User: Which surface of the target does the binder cover, and what are the two starting sequences?

Reply: The target is steroid delta-isomerase from Rhodohalobacter, possibly one domain of it, and the binder is a nanobody.

Target sequence: MDYPVQQQFEAFNNRDIDAFMESYAPKITVENGSGEEMMSGSEEIRTFYSSVFKNSPNLHCEIVNRTSVGDWVFDEEKIQGLNAEGFPEEAHAVVAYLVDDGQITFVRMYT

Starting nanobody sequence: QVQLQESGGGLVQAGGSLRLSCAASGNIFRGGWRGWYRQAPGKEREFVAAIILVTITNYADSVKGRFTISRDNAKNTVYLQMNSLKPEDTAVYYCASDYNKYWGQGTQVTVSS

The two are predicted to dock like this:
Amino acid sequence: MDYPVQQQFEAFNNRDIDAFMESYAPKITVENGSGEEMMSGSEEIRTFYSSVFKNSPNLHCEIVNRTSVGDWVFDEEKIQGLNAEGFPEEAHAVVAYLVDDGQITFVRMYT
Amino acid sequence: QVQLQESGGGLVQAGGSLRLSCAASGNIFRGGWRGWYRQAPGKEREFVAAIILVTITNYADSVKGRFTISRDNAKNTVYLQMNSLKPEDTAVYYCASDYNKYWGQGTQVTVSS
Repeated sequence: MDYPVQQQFEAFNNRDIDAFMESYAPKITVENGSGEEMMSGSEEIRTFYSSVFKNSPNLHCEIVNRTSVGDWVFDEEKIQGLNAEGFPEEAHAVVAYLVDDGQITFVRMYT
Repeated sequence: QVQLQESGGGLVQAGGSLRLSCAASGNIFRGGWRGWYRQAPGKEREFVAAIILVTITNYADSVKGRFTISRDNAKNTVYLQMNSLKPEDTAVYYCASDYNKYWGQGTQVTVSS
């Protein structure tokens, strides 16, 4: 696949954890906008998103804007149908993805 | 198999502070959803605060500005810092994980006037 960011977006909307994980490198790092590490390694990604997919039957992500520069993809995302106790069902973020050798190796989430 | 153990409860004067801890063990994601609930005698259990990942938090209106939820990834532990405590904060405080699938046994917080 030449576009792992698009692949994981489609898998997310299908709540398909196996397809979703195909886009992520084993040594993936995910950070928030302050540079704090949220997740490290593909197993943490699988564990977190497996739970989200299982608990969120109405999960849906819309890409509002996409910009690419070099190996970076920047998506403005609106997510609805999140099912997490004590949190809004909706989220809005800009997500930066670094793609190397056909897989996502780094993510930063800006909210 | 997830086990949650609360600690840090006790007796404190109004206006004082306490920090509760919730240590997790078993097959659990360290950045996963964790929540704090409380239950006073004769009342329903109520939501206090939740954290998901490192920095995504939410609070009940009654505790906003006084309580802070945080986590220590190295210890697989979530904290509730409770400042400016009031007698109405008196309750058993429970830690929960995996969207209320697992619960600790609770820790008593008593705030005296």

Both chains are numbered sequentially from their first residue, so the nanobody's numbers follow no antibody scheme. The covered surface has a greasy centre, with the target's Phe48, Val52, Met38, Met39 and Phe87, and an acidic rim that includes its Glu36, Glu37, Glu44 and Glu85. Everything here, poses and outcomes alike, is inferred from computed structures; nothing was measured.

User: Take serine in place of the binder's Tyr99, in CDR3, as the first trial. Does that substitution sacrifice binding strength?

Reply: The starting design has no pose that can be trusted, so what Tyr99 touches is unknown. Yes, some predicted strength is sacrificed, and the starting design stays the best design so far. Ser99 has no reliable placement either, so contacts can't explain the loss. One inference is that serine gives up a large aromatic ring.

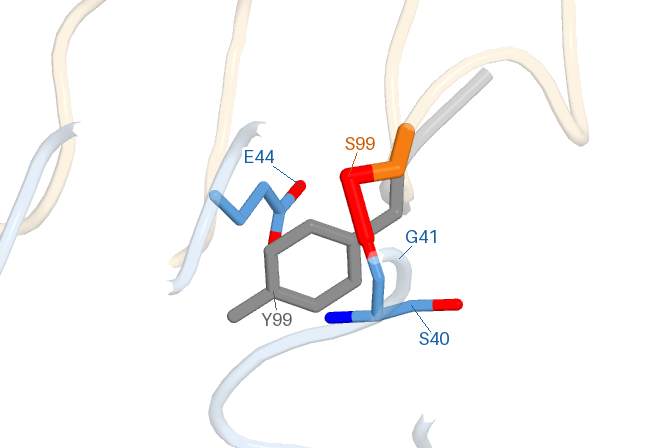
Serine in place of Tyr99, with the old binder laid onto the new pose: old side chain gray, new one orange, and the target's Ser40, Gly41 and Glu44 blue. Here and below, any dashes link polar atoms that lie close in one sampled model; the text counts only contacts that most of the models share.

User: The next trial joins leucine in place of Ile51, in CDR2, to that same serine in place of Tyr99. I need a binder at least as good as the best design so far. Does this one clear the bar?

Reply: The old contacts of both residues are unknown, for the same reason. No, it is predicted to fall short, and nothing is carried forward. The new pose is equally unreliable. Leucine is about as greasy as isoleucine, so the loss of the aromatic ring at 99 may again be what costs, though this pair can't prove it.

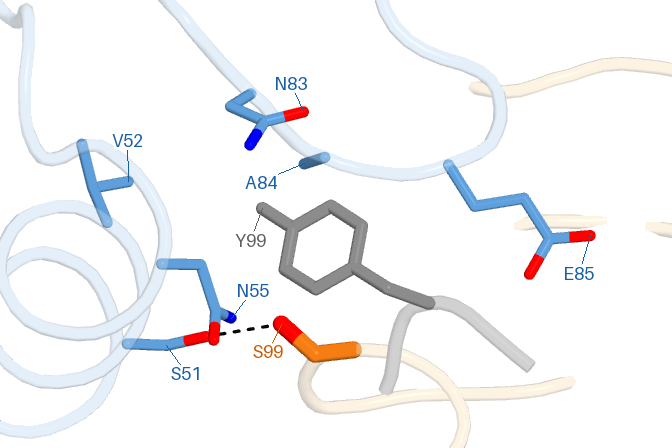
Serine in place of Tyr99, near the target's Ser51, Val52, Asn55, Asn83, Ala84 and Glu85.

User: Now glycine in place of Asn58, in CDR2, together with phenylalanine in place of Tyr99. Is this variant a gain or a loss for binding, in your view?

Reply: Neither old residue has a contact that can be read. Seemingly a gain, and a large one by prediction. Both substitutions are carried forward, and the design now has a pose worth reading. Phe99 lies against the target's Ser51, Asn55 and Ala84, while Gly58 makes only slight contact with its Gly86 and Phe87. Phenylalanine keeps the aromatic ring without tyrosine's polar hydroxyl, which may suit this spot, but the two changes came together and their shares are unknown.

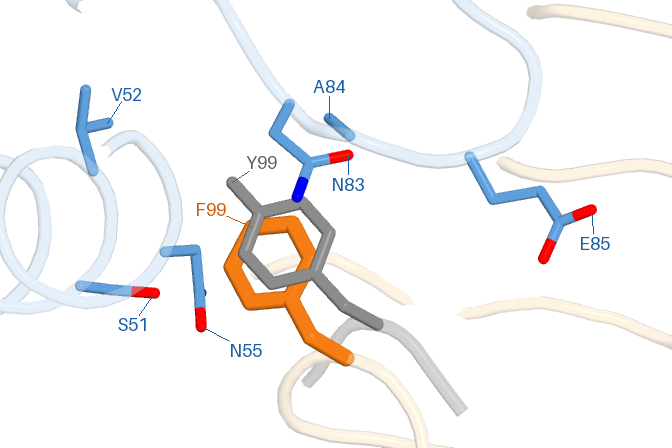
Phenylalanine in place of Tyr99, near the target's Ser51, Val52, Asn55, Asn83, Ala84 and Glu85.

User: In the best design so far, the binder's Ala50 rests on the target's Phe87, and its Tyr59 lightly meets Gly86. Put glutamate in place of Ala50 and glutamine in place of Tyr59. Any binding penalty?

Reply: Yes, a heavy predicted penalty, so both are dropped. The variant no longer has a dependable pose, and no new contacts can be read. A likely contributor is glutamate's charge, set where a small nonpolar side chain had faced an aromatic ring. The glutamine may share the blame.

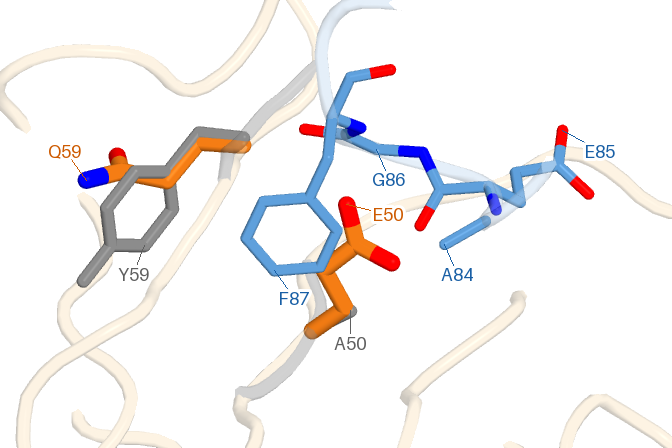
Glutamate in place of Ala50 and glutamine in place of Tyr59, laid onto the earlier design's pose, with the target's Ala84, Glu85, Gly86 and Phe87.

User: The next trial makes three CDR2 substitutions: leucine in place of Ile52, leucine in place of Val54 and tryptophan in place of Tyr59. Does the set sacrifice binding strength?

Reply: Beforehand, Ile52 packs against the target's Phe48 and Phe87, Val54 grazes its Glu37 and Met38, and Tyr59 grazes its Gly86. Yes, predicted strength drops, plainly though not drastically, and the set is discarded. Leu52 keeps both phenylalanine contacts and Trp59 keeps its light one, but Leu54 has no lasting contact. That lost touch at 54 may matter, though three changes at once leave the cause open.

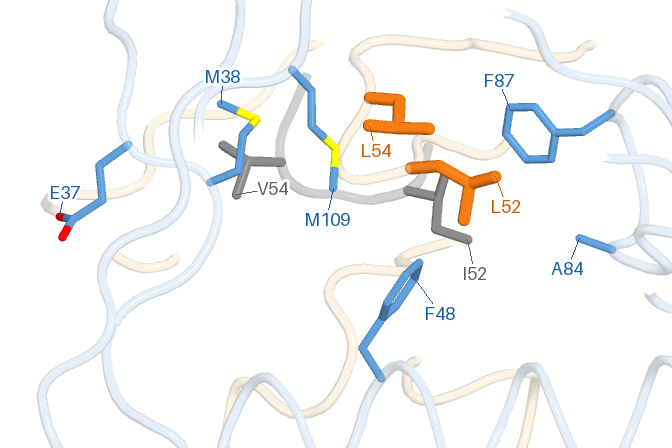
Leucine in place of Ile52 and of Val54, near the target's Glu37, Met38, Phe48, Ala84, Phe87 and Met109.

User: Next, histidine in place of the binder's Phe29, in CDR1, and histidine in place of Gly58. Phe29 packs on the target's Met39, Glu44, Thr47 and Phe48; Gly58 only brushes Gly86 and Phe87. Is this at least as good as the best design so far?

Reply: No, it is predicted to fall far short, and neither histidine is kept. The pose is lost, so there are no new contacts to compare. Histidine is much bulkier than glycine, which could be the trouble at 58, but the pair doesn't show which change did the harm.

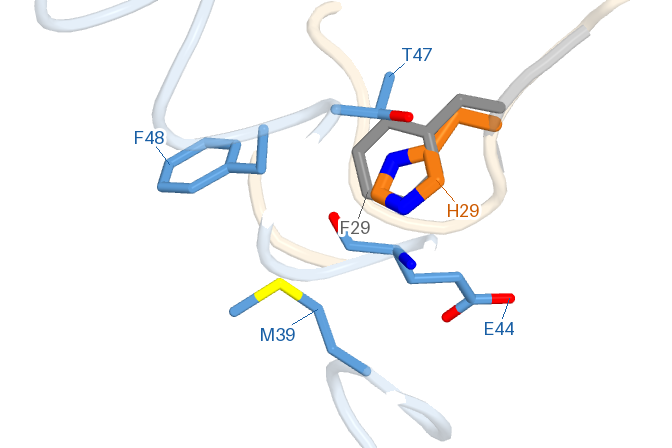
Histidine in place of Phe29, near the target's Met39, Glu44, Thr47 and Phe48.

User: What about alanine in place of Lys101, in CDR3? Would that be a gain or a loss?

Reply: Lys101 has no lasting contact with the target. Seemingly neither; the prediction is a wash, and lysine stays. Ala101 touches nothing lasting either, which fits the flat result. Elsewhere, the binder's Arg30 loses its salt bridge with the target's Glu37, with no visible effect on the predicted outcome.

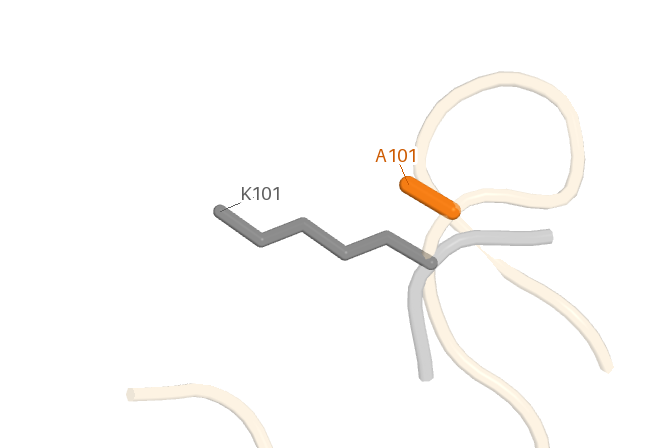
Alanine in place of Lys101, with no target residue close enough to be drawn.

User: Asparagine in place of Ile52 is a single substitution, at the residue packed between the target's Phe48 and Phe87. Any binding penalty?

Reply: Yes, a severe one by prediction, and isoleucine stays. The modelled pose stops being reliable, so Asn52 has no contacts to report. Because nothing else changed, the loss belongs to this position. The likely reason is that a polar amide replaces a greasy side chain facing two aromatic rings.

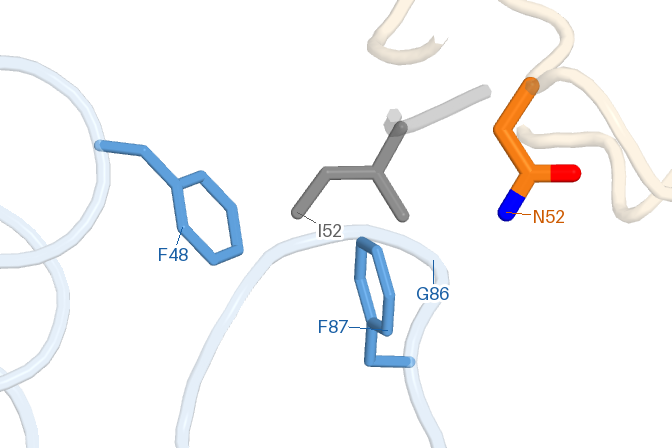
Asparagine in place of Ile52, near the target's Phe48, Gly86 and Phe87.

User: Now three together: serine in place of Ala50, isoleucine in place of Leu53 and aspartate in place of Asn100. Does this sacrifice binding strength?

Reply: In the best design so far, Ala50 sits on the target's Phe87, Leu53 packs on its Met38, Met39 and Phe48, and Asn100 lightly meets its Glu85. Yes, much of the predicted strength is sacrificed, and none of the three is kept. No trustworthy pose remains. Aspartate would bring a negative charge towards the target's negative Glu85, a plausible part of the loss, but the trial can't separate the three.

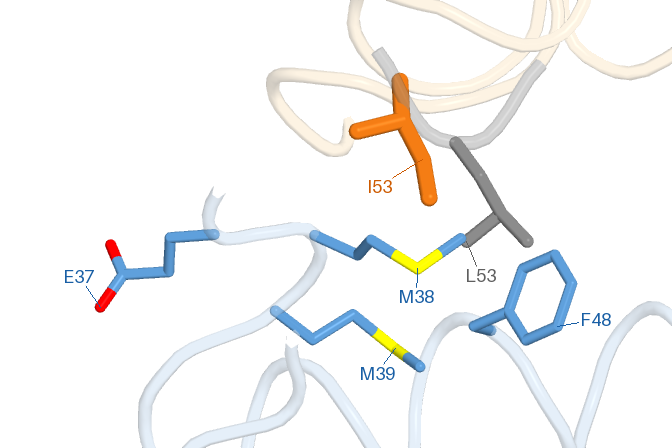
Isoleucine in place of Leu53, laid onto the earlier design's pose, with the target's Glu37, Met38, Met39 and Phe48.

User: The next trial puts leucine in place of Ile52, glutamate in place of Thr55 and leucine in place of Ile56. Ile52 packs on the target's Phe48 and Phe87, Thr55 touches Asn32 and Glu36 lightly, and Ile56 packs on Phe87. Does this variant clear the bar set by the best design so far?

Reply: Yes, it is predicted to surpass it, by a plain margin, and all three substitutions are carried forward. Leu52 and Leu56 keep the old contacts. Glu55 ends up near the target's Glu36, a like charge that would normally count against it. Meanwhile the binder's Val54 now packs on the target's Met38, and its Phe99 on Val52. The added greasy contact may outweigh the charge clash, but no single substitution can claim the gain.

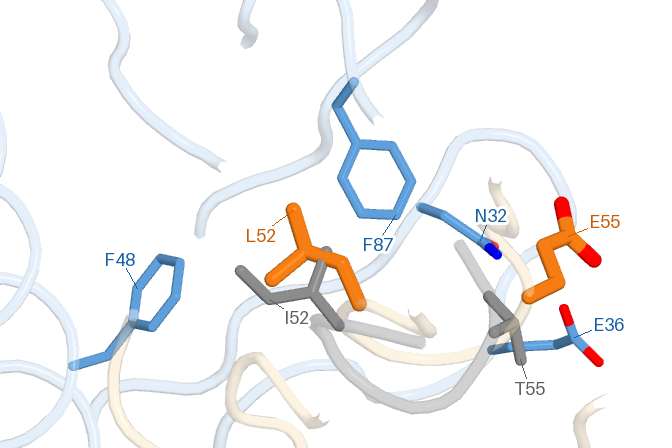
Leucine in place of Ile52 and glutamate in place of Thr55, near the target's Asn32, Glu36, Phe48 and Phe87.

User: Try serine in place of Ile51 and glutamine in place of Gly58. Gain or loss?

Reply: Ile51 touches the target's Phe87 lightly, and Gly58 does the same with Gly86 and Phe87. Seemingly a loss, and a large one in the predictions, so both are rejected. The pose can't be trusted, and no new contacts emerge. Serine is smaller and more polar than isoleucine, which may weaken the greasy side of the loop; the glutamine could be equally responsible.

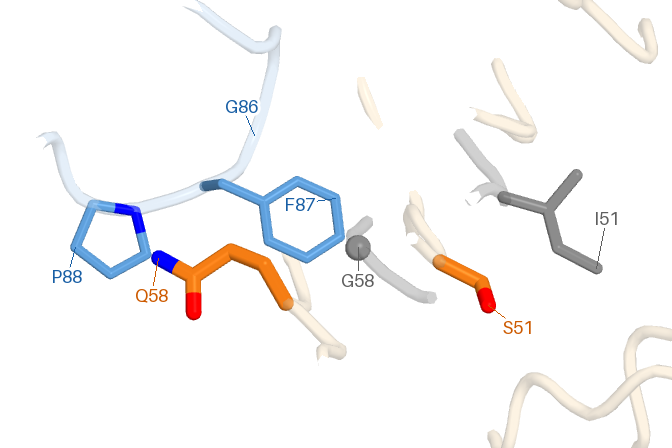
Glutamine in place of Gly58 and serine in place of Ile51, near the target's Gly86, Phe87 and Pro88.

User: Next, tryptophan in place of Ala50, lysine in place of Leu56 and tryptophan in place of Phe99. Any binding penalty?

Reply: Beforehand, Ala50 and Leu56 both pack on the target's Phe87, while Phe99 packs on its Ser51, Val52, Asn55 and Ala84. Yes, a large predicted penalty, and the best design so far is unchanged. The variant has no credible pose. Tryptophan is far bigger than the alanine it replaces, so crowding at 50 is a reasonable guess, with the other two changes also under suspicion.

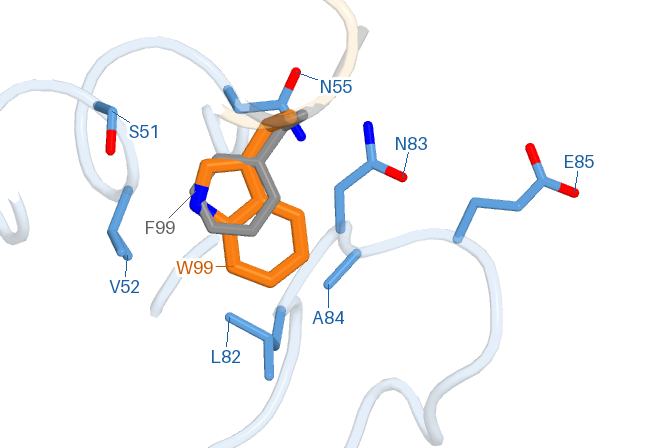
Tryptophan in place of Phe99, laid onto the earlier design's pose, with the target's Ser51, Val52, Asn55, Leu82, Asn83, Ala84 and Glu85.

User: Now isoleucine in place of Phe29, which packs on the target's Met39, Glu44, Thr47 and Phe48, plus serine in place of Leu56, which packs on Phe87. Does that sacrifice binding strength?

Reply: Yes, a great deal of it by prediction, and neither is kept. With no dependable pose, the new contacts are unknown. Serine at 56 swaps a greasy side chain for a small polar one opposite the target's Phe87, which may account for some of the loss. What isoleucine does at 29 can't be isolated.

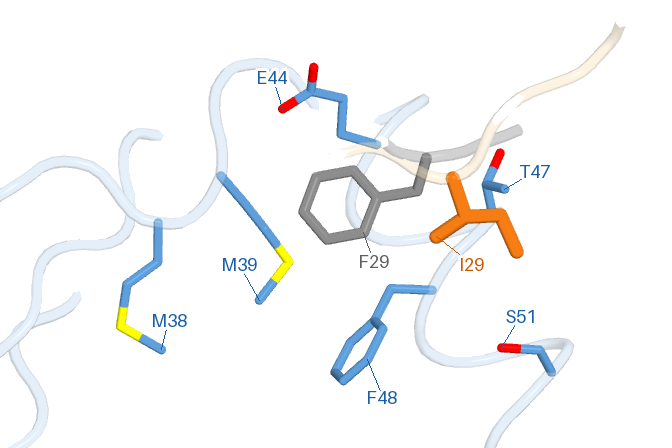
Isoleucine in place of Phe29, laid onto the earlier design's pose, with the target's Met38, Met39, Glu44, Thr47, Phe48 and Ser51.

User: Serine in place of Phe29, alone, would remove a large aromatic side chain from those same four target residues. Is the result at least as good as the best design so far?

Reply: Yes, and it is predicted to surpass it by a wide margin, so Ser29 is carried forward. It still packs on the target's Thr47 and Phe48, while the contacts with Met39 and Glu44 go. In exchange, the binder's Asn27 hydrogen-bonds to the target's Thr47, and its Arg30 packs on Met38 and hydrogen-bonds to Ser40. The smaller side chain probably leaves its neighbours more room to make polar contacts.

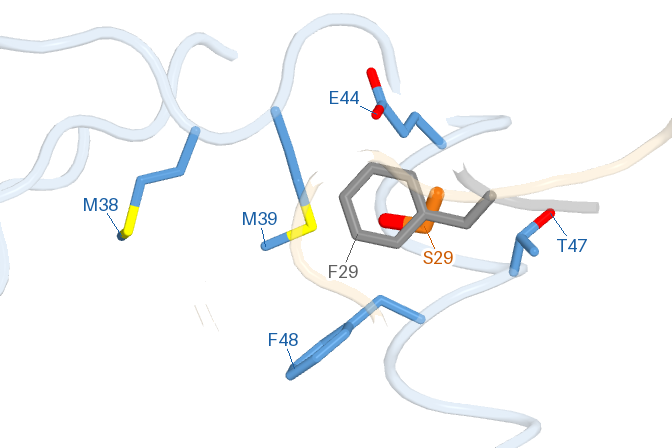
Serine in place of Phe29, near the target's Met38, Met39, Glu44, Thr47 and Phe48.

User: Then leucine in place of Trp33, in CDR1, with serine in place of Gly58. Gain or loss for binding?

Reply: Trp33 hydrogen-bonds to the backbone of the target's Glu85 and packs on its Phe87; Gly58 brushes Gly86 and Phe87. Seemingly a loss, and a large one by prediction, so both are dropped. Leu33 packs on the target's Ala84 and Phe87 but, having no polar group in its side chain, can't replace the hydrogen bond, a likely part of the cost. Some contacts are actually gained: Ser58 packs on Gly86 and Phe87 and bonds to Gly86's backbone, the binder's Asp98 bonds to the target's Ser51, and Phe99 reaches Asn83. Arg30 loses its packing on Met38. The tally alone doesn't explain so large a drop.

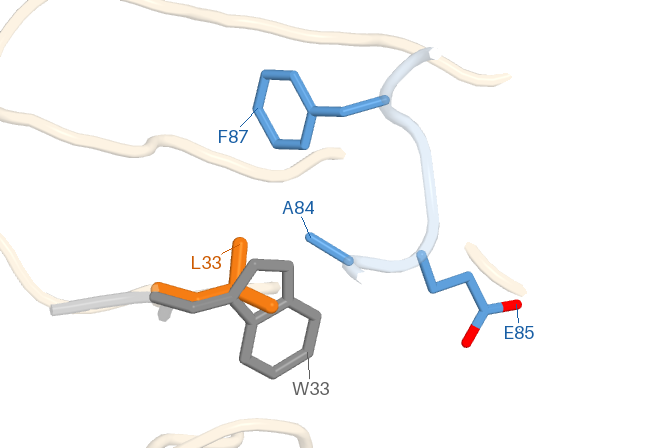
Leucine in place of Trp33, near the target's Ala84, Glu85 and Phe87.

User: Last question on single positions: isoleucine in place of Leu56, which packs on the target's Phe87. Any binding penalty?

Reply: Yes, a plain predicted penalty, and leucine stays. Ile56 still packs on Phe87, but contacts elsewhere disappear: the binder's Ser29 with the target's Thr47, Arg30 with Met38, and Tyr37 with Glu85. The two side chains are equal in size and greasiness, so the difference probably lies in their shape.

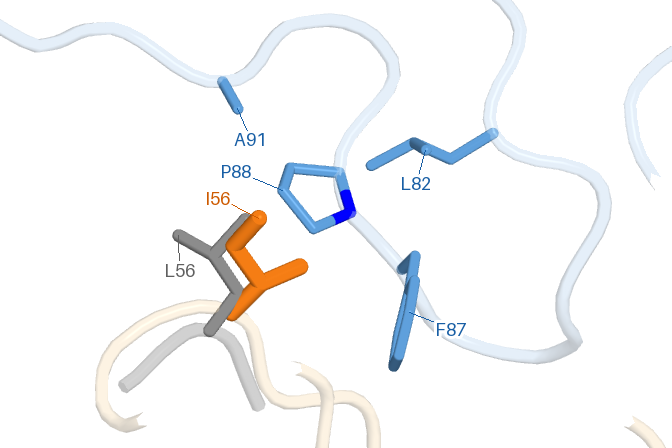
Isoleucine in place of Leu56, with the old binder laid onto the new pose and the target's Leu82, Phe87, Pro88 and Ala91.

User: Which design is the best overall, then?

Reply: The one with serine at 29, leucine at 52, glutamate at 55, leucine at 56, glycine at 58 and phenylalanine at 99. It is predicted to be far better than the start, with a confident modelled interface.

Final nanobody sequence: QVQLQESGGGLVQAGGSLRLSCAASGNISRGGWRGWYRQAPGKEREFVAAILLVELTGYADSVKGRFTISRDNAKNTVYLQMNSLKPEDTAVYYCASDFNKYWGQGTQVTVSS

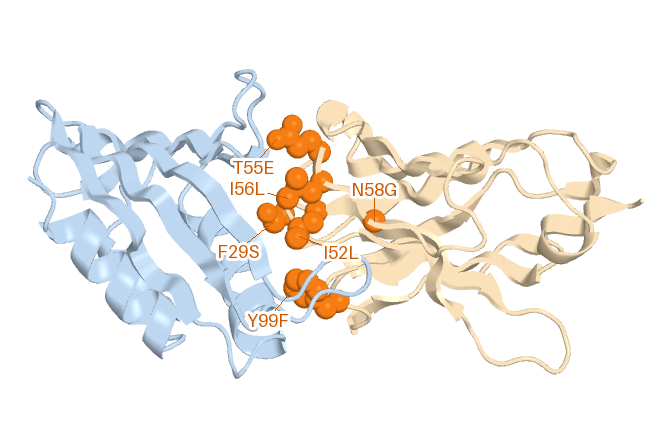
The whole final complex, target pale blue and binder pale orange, with the side chains that differ from the start as orange spheres.

User: What does this target want from a binder?

Reply: The predictions favor a greasy CDR2 over the target's Phe48 and Phe87. Position 52 needs a nonpolar side chain: asparagine alone was ruinous, while leucine appears in both a losing set and a winning one. Position 56 favors leucine, since isoleucine alone did worse. Position 50 seems to want small, nonpolar alanine; glutamate, serine and tryptophan all sat in badly losing sets. Leu53 and Val54 add packing around the target's Met38.

In CDR3, phenylalanine at 99 looks best against the target's Val52 and Ala84, though it arrived with Gly58. Glycine at 58 is likewise favored only in company, as histidine, glutamine and serine there each lost alongside another change.

In CDR1, small serine at 29 is the clearest gain. Next to it, Arg30 suits the acidic rim, with modelled salt bridges to the target's Glu37 and Glu44. Trp33 is worth keeping for its hydrogen bond to the backbone of Glu85 and its packing on Phe87.

What to avoid is polar or charged side chains facing the target's two phenylalanines, and probably added negative charge near its glutamates. Glu55 is a caution against making that a rule: it came in with a winning set, and in the final model it hydrogen-bonds to the target's Asn32.